# Side-chain swaps in a minibinder against a Bacillus cereus group 3D domain-containing protein

Target sequence: MTVEATAYTNHPSENGGTYGGRVLTKTGYDITNTIYYNGMKIIAVDPSVIPLNSIVEIEGYGKAIALDTGGAIKGNRIDYLVGSDEEANNFGRRNVNIKIIGK

Starting binder sequence: ELILRVKGYRATPIPGFDPAKGEYAFTVKDLDEDRFLLVYIERNPDGTFDVQLGDKKIHKTIKNAEELAELFRELGYENVEVEMEFQ

Predicted structure:
């Protein structure tokens, strides 16, 4: 399937602040000091399109796991967790092909 | 340690919070939908609790588990009963 992708960072301001000083994805995964889950990239999704905890293959970007959501992330749209504002800006906004490969 | 029970939902502790500081966090999953709610609880010295629910939509001080159940109902969770057990 084709989705529109942007990027975000693990800064508290981009994640609804903190819970006890920690930055958490919607599924409760602690991203304060990491942007990876077992070596996989993390994405925010619309759960009605891509179920939370799904593992996807993103053409050109490898495997990712759907651990997060966002208010603007609806429909065929994802947000790709990256490590810096510079990386997010360089990623920009683009269409990517994804395939749900597991859970 | 805090055991949180929310009737009709799966409450799972989030690791890395410090019970010695009175800090606890949970994901509360709706069993019928793929929906997660983050619940943060901080125990105050006076026996009250500061709670933070969801995307910071609710941030309140409560006295007991029934008041936490009331906050869940404000978010649209129906027929909710809550137990909080400290060990």
């Amino acid at each position: 399937m084709t989705v529109e992708a942007t990027a975000y960072t693990n800064h508290p301001s981009e994640n609804g602040g903190t819970y006890g000083g920690r930055v958490l994805t919607k599924t409760g995964y602690d991203i304060t000091n990491t942007i990876y889950y077992n070596g996989m990239k993390i994405i925010a999704v619309d759960p009605s399109v891509i179920p939370l905890n799904s593992i996807v293959e993103i053409e050109g970007y490898g495997k990712a796991i759907a651990l997060d959501t966002g208010g603007a992330i609806k429909g065929n749209r994802i947000d790709y967790l990256v490590g810096s504002d510079e990386e997010a800006n360089n990623f920009g906004r683009r269409n990517v092909n994804i395939k749900i490969i597991g859970k | 340690e805090l055991i949180l029970r929310v009737k009709g939902y799966r409450a799972t502790p989030i690791p890395g919070f410090d019970p010695a500081k009175g800090e606890y966090a949970f994901t509360v999953k709706d069993l019928d939908e793929d929906r997660f709610l983050l619940v943060y609880i901080e125990r105050n010295p006076d026996g009250t609790f500061d709670v933070q629910l969801g995307d910071k939509k609710i941030h309140k001080t409560i006295k007991n588990a029934e008041e936490l159940a009331e906050l869940f109902r404000e978010l649209g969770y129906e027929n909710v009963e809550v137990e909080m057990e400290f060990q």

The site on the 3D domain-containing protein consisted mostly of loops. The 87-residue binder laid strand 4 across target Y19, L24, K26, T27 and L52, while its loops reached target R22 and K26.

All structures and outcomes were computed predictions, and none was confirmed by experiment. Each variant was made from the template, the best design so far, and compared with it. All swaps were in the binder.

## T to N at position 27, F to Y at position 36

Binder T27, on strand 3, grazed target T27 and G28, while F36, on strand 4, rested against target K26, T27 and L52. Predicted binding was reduced. N27 hydrogen-bonded to the target T27 backbone, and Y36 to target N53 while losing contact with K26. Neither swap could be blamed alone.

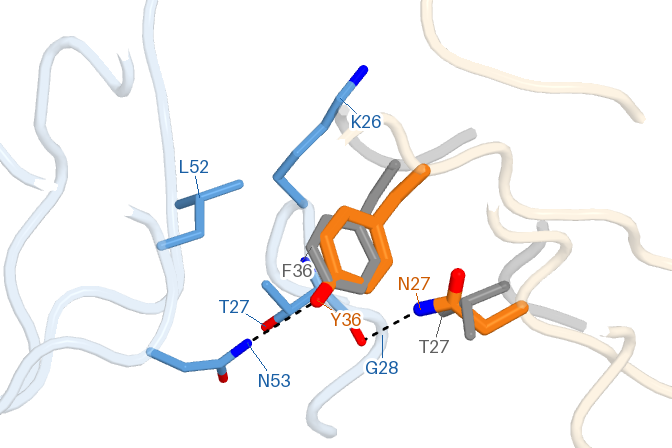
Swaps at positions 27 and 36, with old side chains gray, new ones orange, and target K26, T27, G28, L52 and N53 blue. Here and below, any dashes link polar atoms that lie close in one sampled model; some don't hold up in repeat predictions, and the text doesn't count them.

## R to D at position 35, L to N at position 38

Loop residue R35 had no lasting contact, and L38, on strand 4, lay against target Y19 and L24. The calculation favored this variant, which became the template. D35 formed a salt bridge with target K26, and N38 kept the leucine's contacts while hydrogen-bonding to the target T25 backbone. Either gain may have outweighed binder I14 losing contact with target G28.

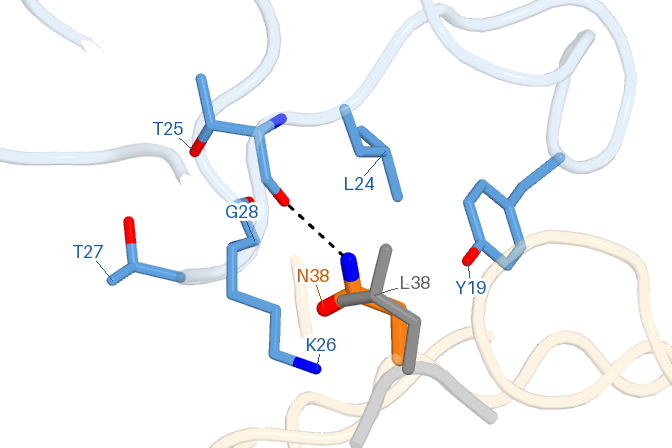
L to N at position 38, with target Y19, L24 and T25.

## F to Y at position 36

F36 touched target K26, T27 and L52, and its backbone now hydrogen-bonded to K26. Predicted binding improved, and the swap was kept. Y36 preserved these contacts and bonded to target N53, suggesting that its hydroxyl suited the polar edge of this patch. Binder K57 also gained contacts with target N15, G16 and T18.

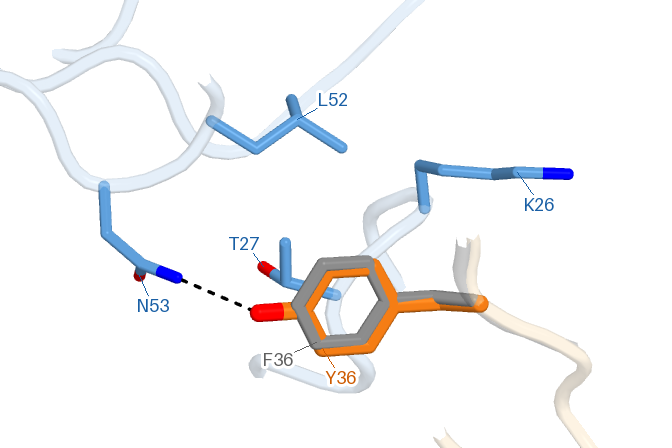
F to Y at position 36, with target K26, T27, L52 and N53.

## D to K at position 55

Loop residue D55 formed a salt bridge with target K26. By the model, the variant was far less likely to bind. It had no reliable placement, possibly because attraction to K26 had become repulsion.

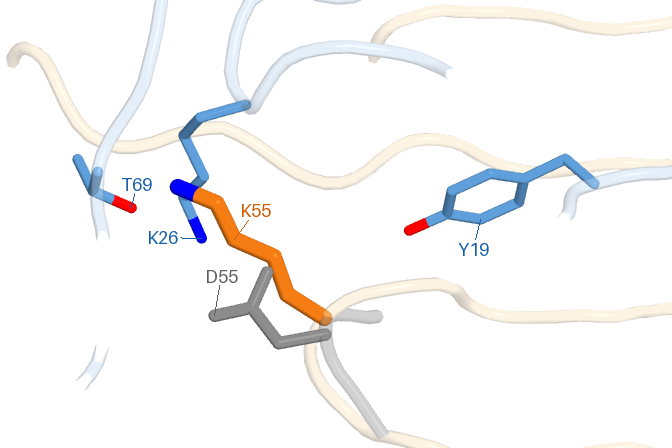
D to K at position 55, overlaid on the template's pose, with target Y19 and K26.

## N to Y at position 38, K to I at position 57

N38 touched target Y19 and L24 and bonded to the T25 backbone. Binder loop residue K57 bonded to the backbones of target N15 and G16 and touched T18 and Y19. The pair was strongly disfavored by the calculation. The binding position became uncertain, perhaps through crowding at 38 or lost hydrogen bonds at either site.

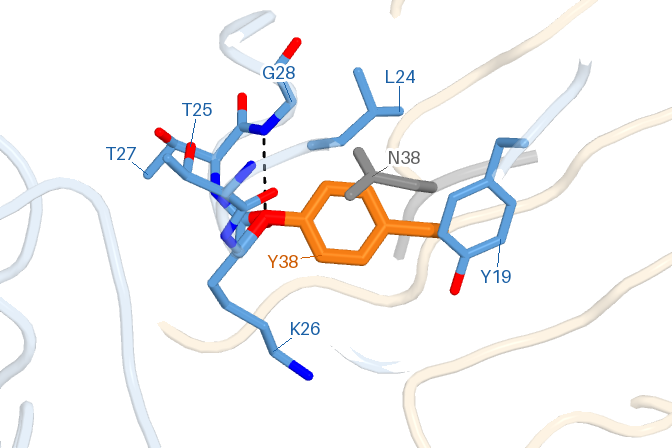
N to Y at position 38, with target Y19, L24 and T25.

## I to A at position 14, G to D at position 54

In the binder's loops, I14 touched target L24, and the G54 backbone bonded to target Y19. Predicted binding fell sharply. No dependable complex emerged; reduced nonpolar contact and lost glycine flexibility were both plausible causes.

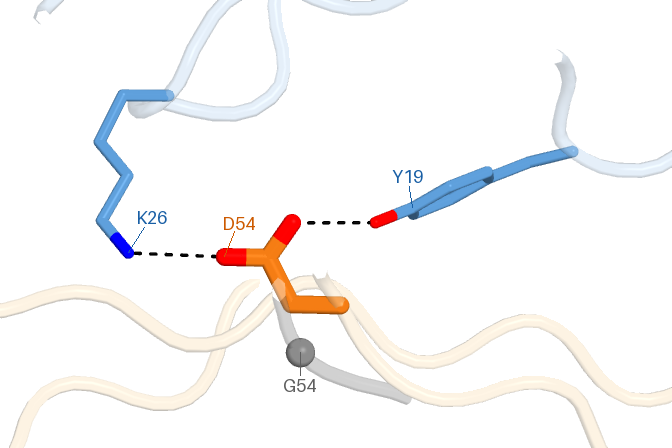
G to D at position 54, with target Y19 and K26.

## Y to E at position 40

Y40, on strand 4, lay against target Y19 and G20. The swap was predicted to destabilize the complex greatly. Its contacts were unresolved, but a charged glutamate probably could not replace a broad ring on this uncharged surface.

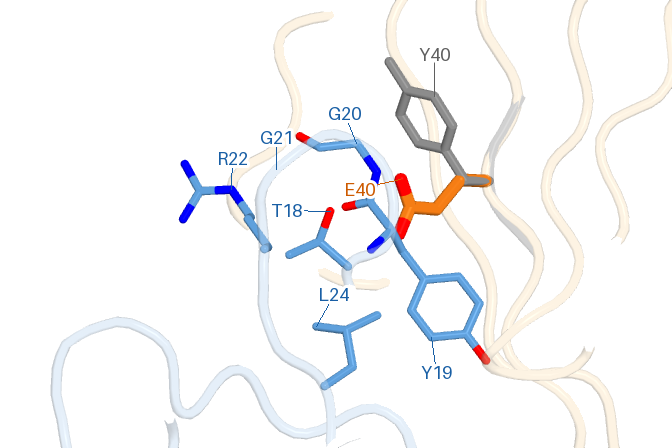
Y to E at position 40, overlaid on the template's pose, with target Y19 and G20.

## F to R at position 17, T to L at position 27

Loop residue F17 leaned on target R22, and binder T27 bonded to the target T27 backbone. The variant was far inferior by the score and could not be placed reliably. Arginine may have repelled target R22, and leucine lacked a side-chain hydrogen-bonding group.

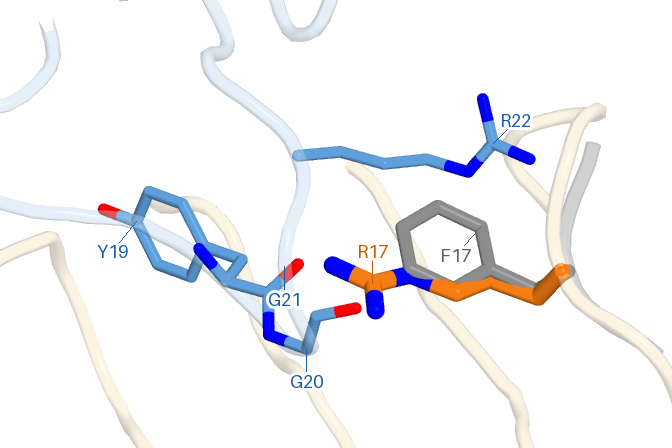
F to R at position 17, overlaid on the template's pose, with target Y19 and R22.

## N to M at position 38

N38 contacted target Y19, L24 and the T25 backbone. With methionine, predicted binding was greatly reduced. M38 touched target Y19, L24 and G28 without bonding to T25, and binder I14, Q52 and D55 lost interactions. The position appeared to prefer a compact, polar partner for the target backbone.

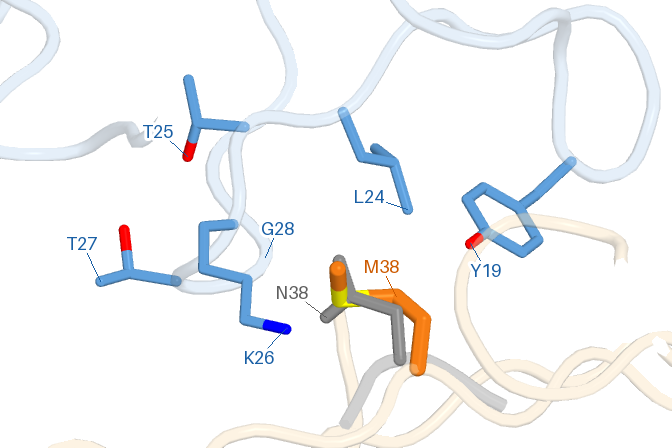
N to M at position 38, with target Y19, L24, T25 and G28.

## Y to V at position 40, D to E at position 55

Y40 covered target Y19 and G20, and D55 paired with target K26. The calculation strongly disfavored the variant. V40 reached only Y19, while E55 lost the salt bridge and bonded to Y19 through its backbone. Contacts of binder Q52 and K57 also shifted. The missing ring or the longer acid could have been responsible.

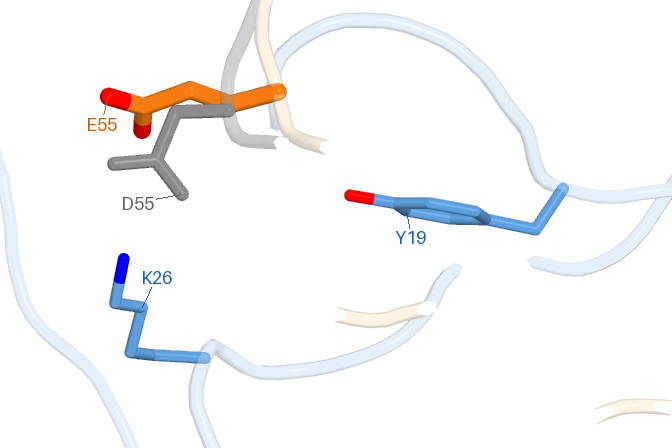
D to E at position 55, with target Y19 and K26.

## T to N at position 27

Binder T27 hydrogen-bonded to the target T27 backbone. The variant was superior by the score and became the template. N27 bonded instead to the target K26 backbone and settled against T27 and G28, probably a closer fit. N27 and Y36 had been disfavored together before D35 and N38 were present, so their value apparently depended on their neighbors.

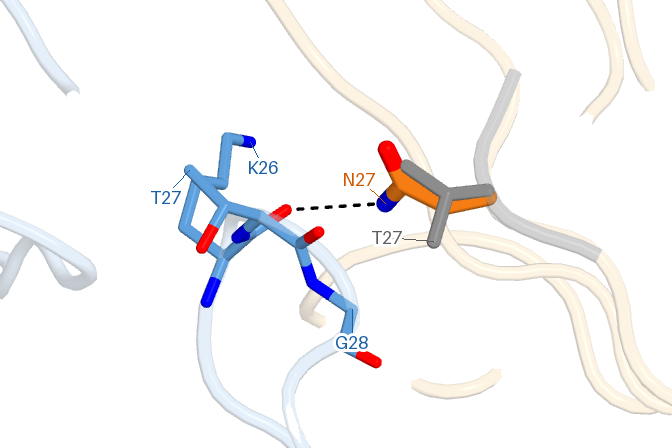
T to N at position 27, with target K26, T27 and G28.

## E to S at position 1, E to K at 42, D to V at 55, E to D at 70

D55 paired with target K26, whereas binder E1 (loop), E42 (strand 4) and E70 (helix 1) made no persistent contact. By the model, the variant was more likely to bind, and all four swaps were carried forward.

Of the new residues, only V55 met the target, lying along G16 through Y19 and taking over the backbone bond to Y19 from binder G54. Binder F17 gained contact with target Y19, and K56 with target G16. Binder Q52 and K57 lost hydrogen bonds, and K57 approached the like-charged target K26. The rearranged loop plausibly helped, although V55 was not tested alone.

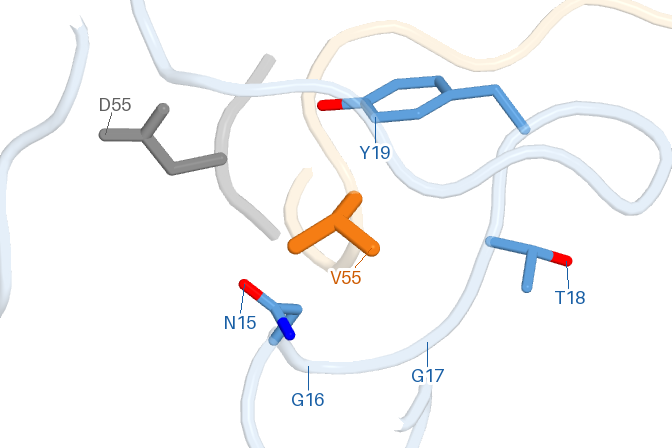
D to V at position 55, with the old binder overlaid on the new pose beside target N15 through Y19.

## G to Y at position 54

G54 now only brushed target Y19. Predicted binding dropped steeply, leaving no trustworthy arrangement. The loop may have needed glycine's small size or backbone freedom.

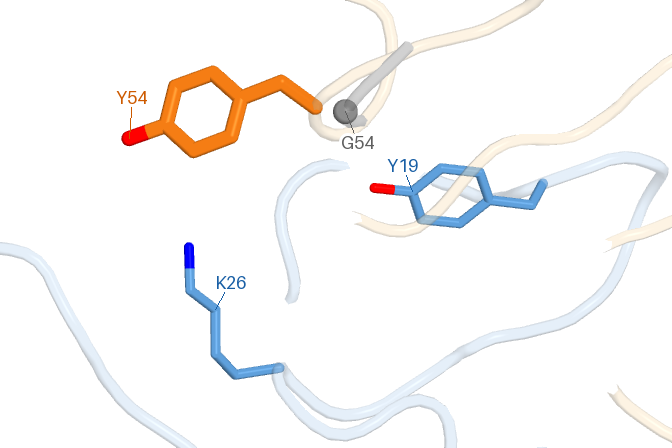
G to Y at position 54, with target Y19 and K26.

## I to N at position 14, F to Q at 17, N to T at 27, D to Y at 34

I14 touched target L24 and G28, F17 met target Y19 and R22, and N27 engaged target K26 through G28. Binder loop residue D34 touched target L52 and bonded to its backbone. The combination was far inferior by the score. With no credible complex, lost nonpolar contact and disrupted hydrogen bonds could not be separated as causes.

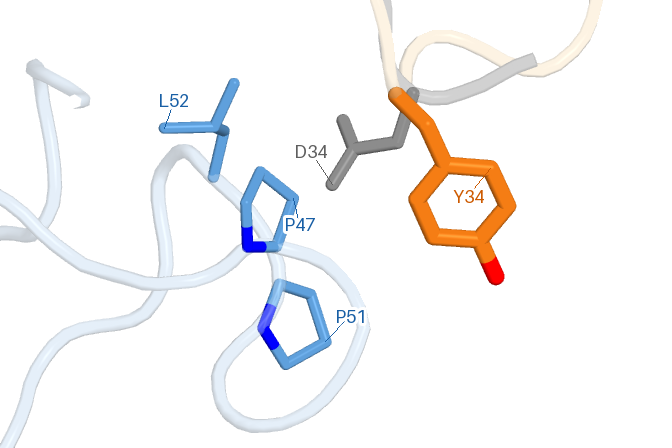
D to Y at position 34, overlaid on the template's pose, with target P47, P51 and L52.

## N to E at position 27, G to I at 54, V to S at 55, K to Q at 56

N27 bonded to the target K26 backbone, while binder G54, V55 and K56 lined target G16 through Y19. These swaps were predicted to destabilize the complex severely, and its geometry was uncertain. Losing glycine may have contributed, as may glutamate's inability to donate a side-chain hydrogen bond.

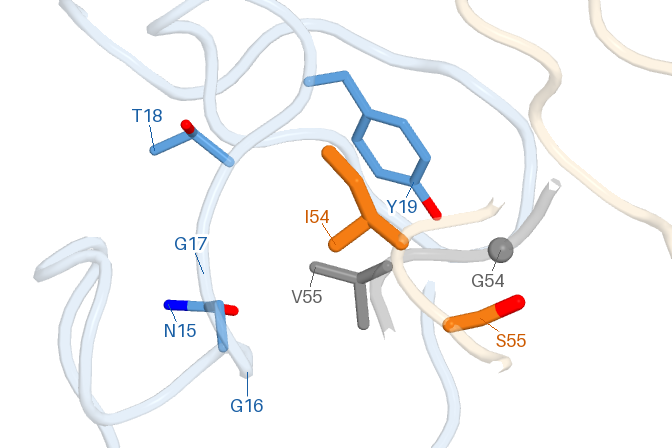
G to I at position 54 and V to S at 55, overlaid on the template's pose, with target N15 through Y19.

## F to E at position 17

F17 rested against target Y19 and R22. The model rated the variant far less likely to bind and gave it no firm placement. Although glutamate could in principle pair with R22, the ring's flat surface apparently mattered more.

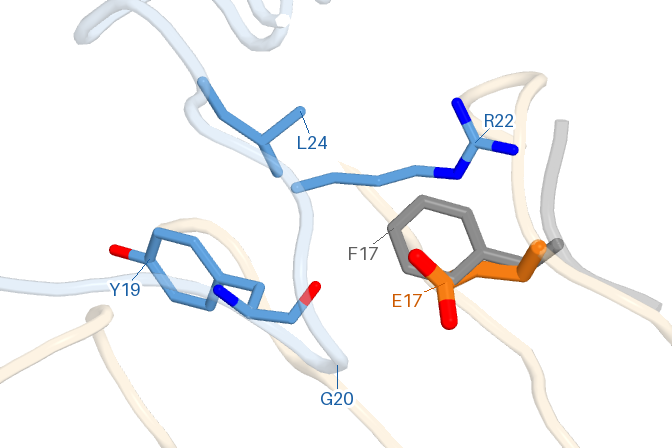
F to E at position 17, overlaid on the template's pose, with target Y19 and R22.

## L to P at position 31, V to D at position 55

Loop residue L31 had no regular contact, and V55 lay along target G16 through Y19. Predicted binding was essentially unchanged, so the template stayed. P31 gained no lasting contact. D55 touched target G16 and hydrogen-bonded to Y19 without regaining its salt bridge, and binder G54 recovered its bond to Y19. These bonds may have offset the lost valine contacts.

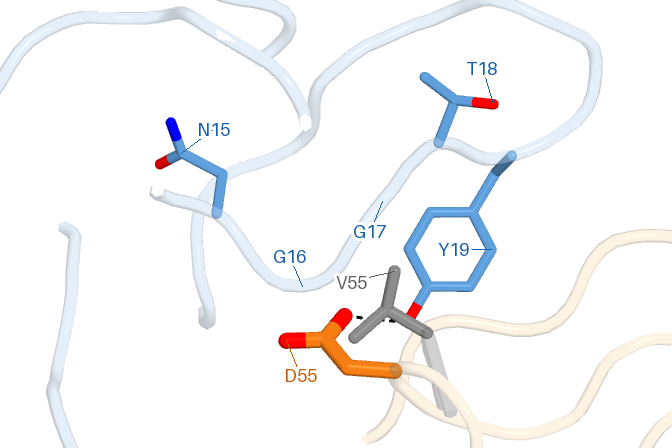
V to D at position 55, with target N15 through Y19.

## The final design and the target's preferences

The best design carried S1, N27, D35, Y36, N38, K42, V55 and D70. It was far superior to the start by the score, and its interface was predicted with confidence.

Final binder sequence: SLILRVKGYRATPIPGFDPAKGEYAFNVKDLDEDDYLNVYIKRNPDGTFDVQLGVKKIHKTIKNAEELADLFRELGYENVEVEMEFQ

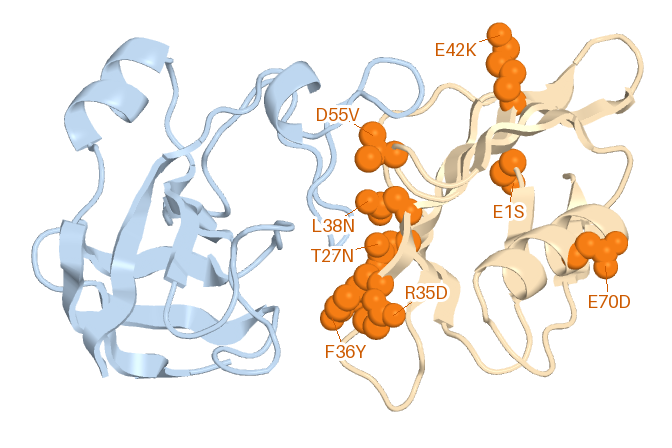
The final complex, with the target pale blue, the binder pale orange and side chains that differ from the start as orange spheres.

The predictions favored aromatic rings at binder positions 17 and 40 around target Y19, G20 and R22, and tyrosine at 36 to cover target L52 and reach N53. They favored asparagines at 27 and 38 as partners for the backbone of target K26 and T25. Aspartates at 34 and 35 engaged target L52 and K26, and I14 covered target L24, though none of these was tested alone. The loop facing target G16 through Y19 fared best with glycine at 54 and valine or aspartate at 55.

The calculations argued against charged replacements for the rings at 17 and 40, larger side chains at 38, lysine at 55 and replacing G54.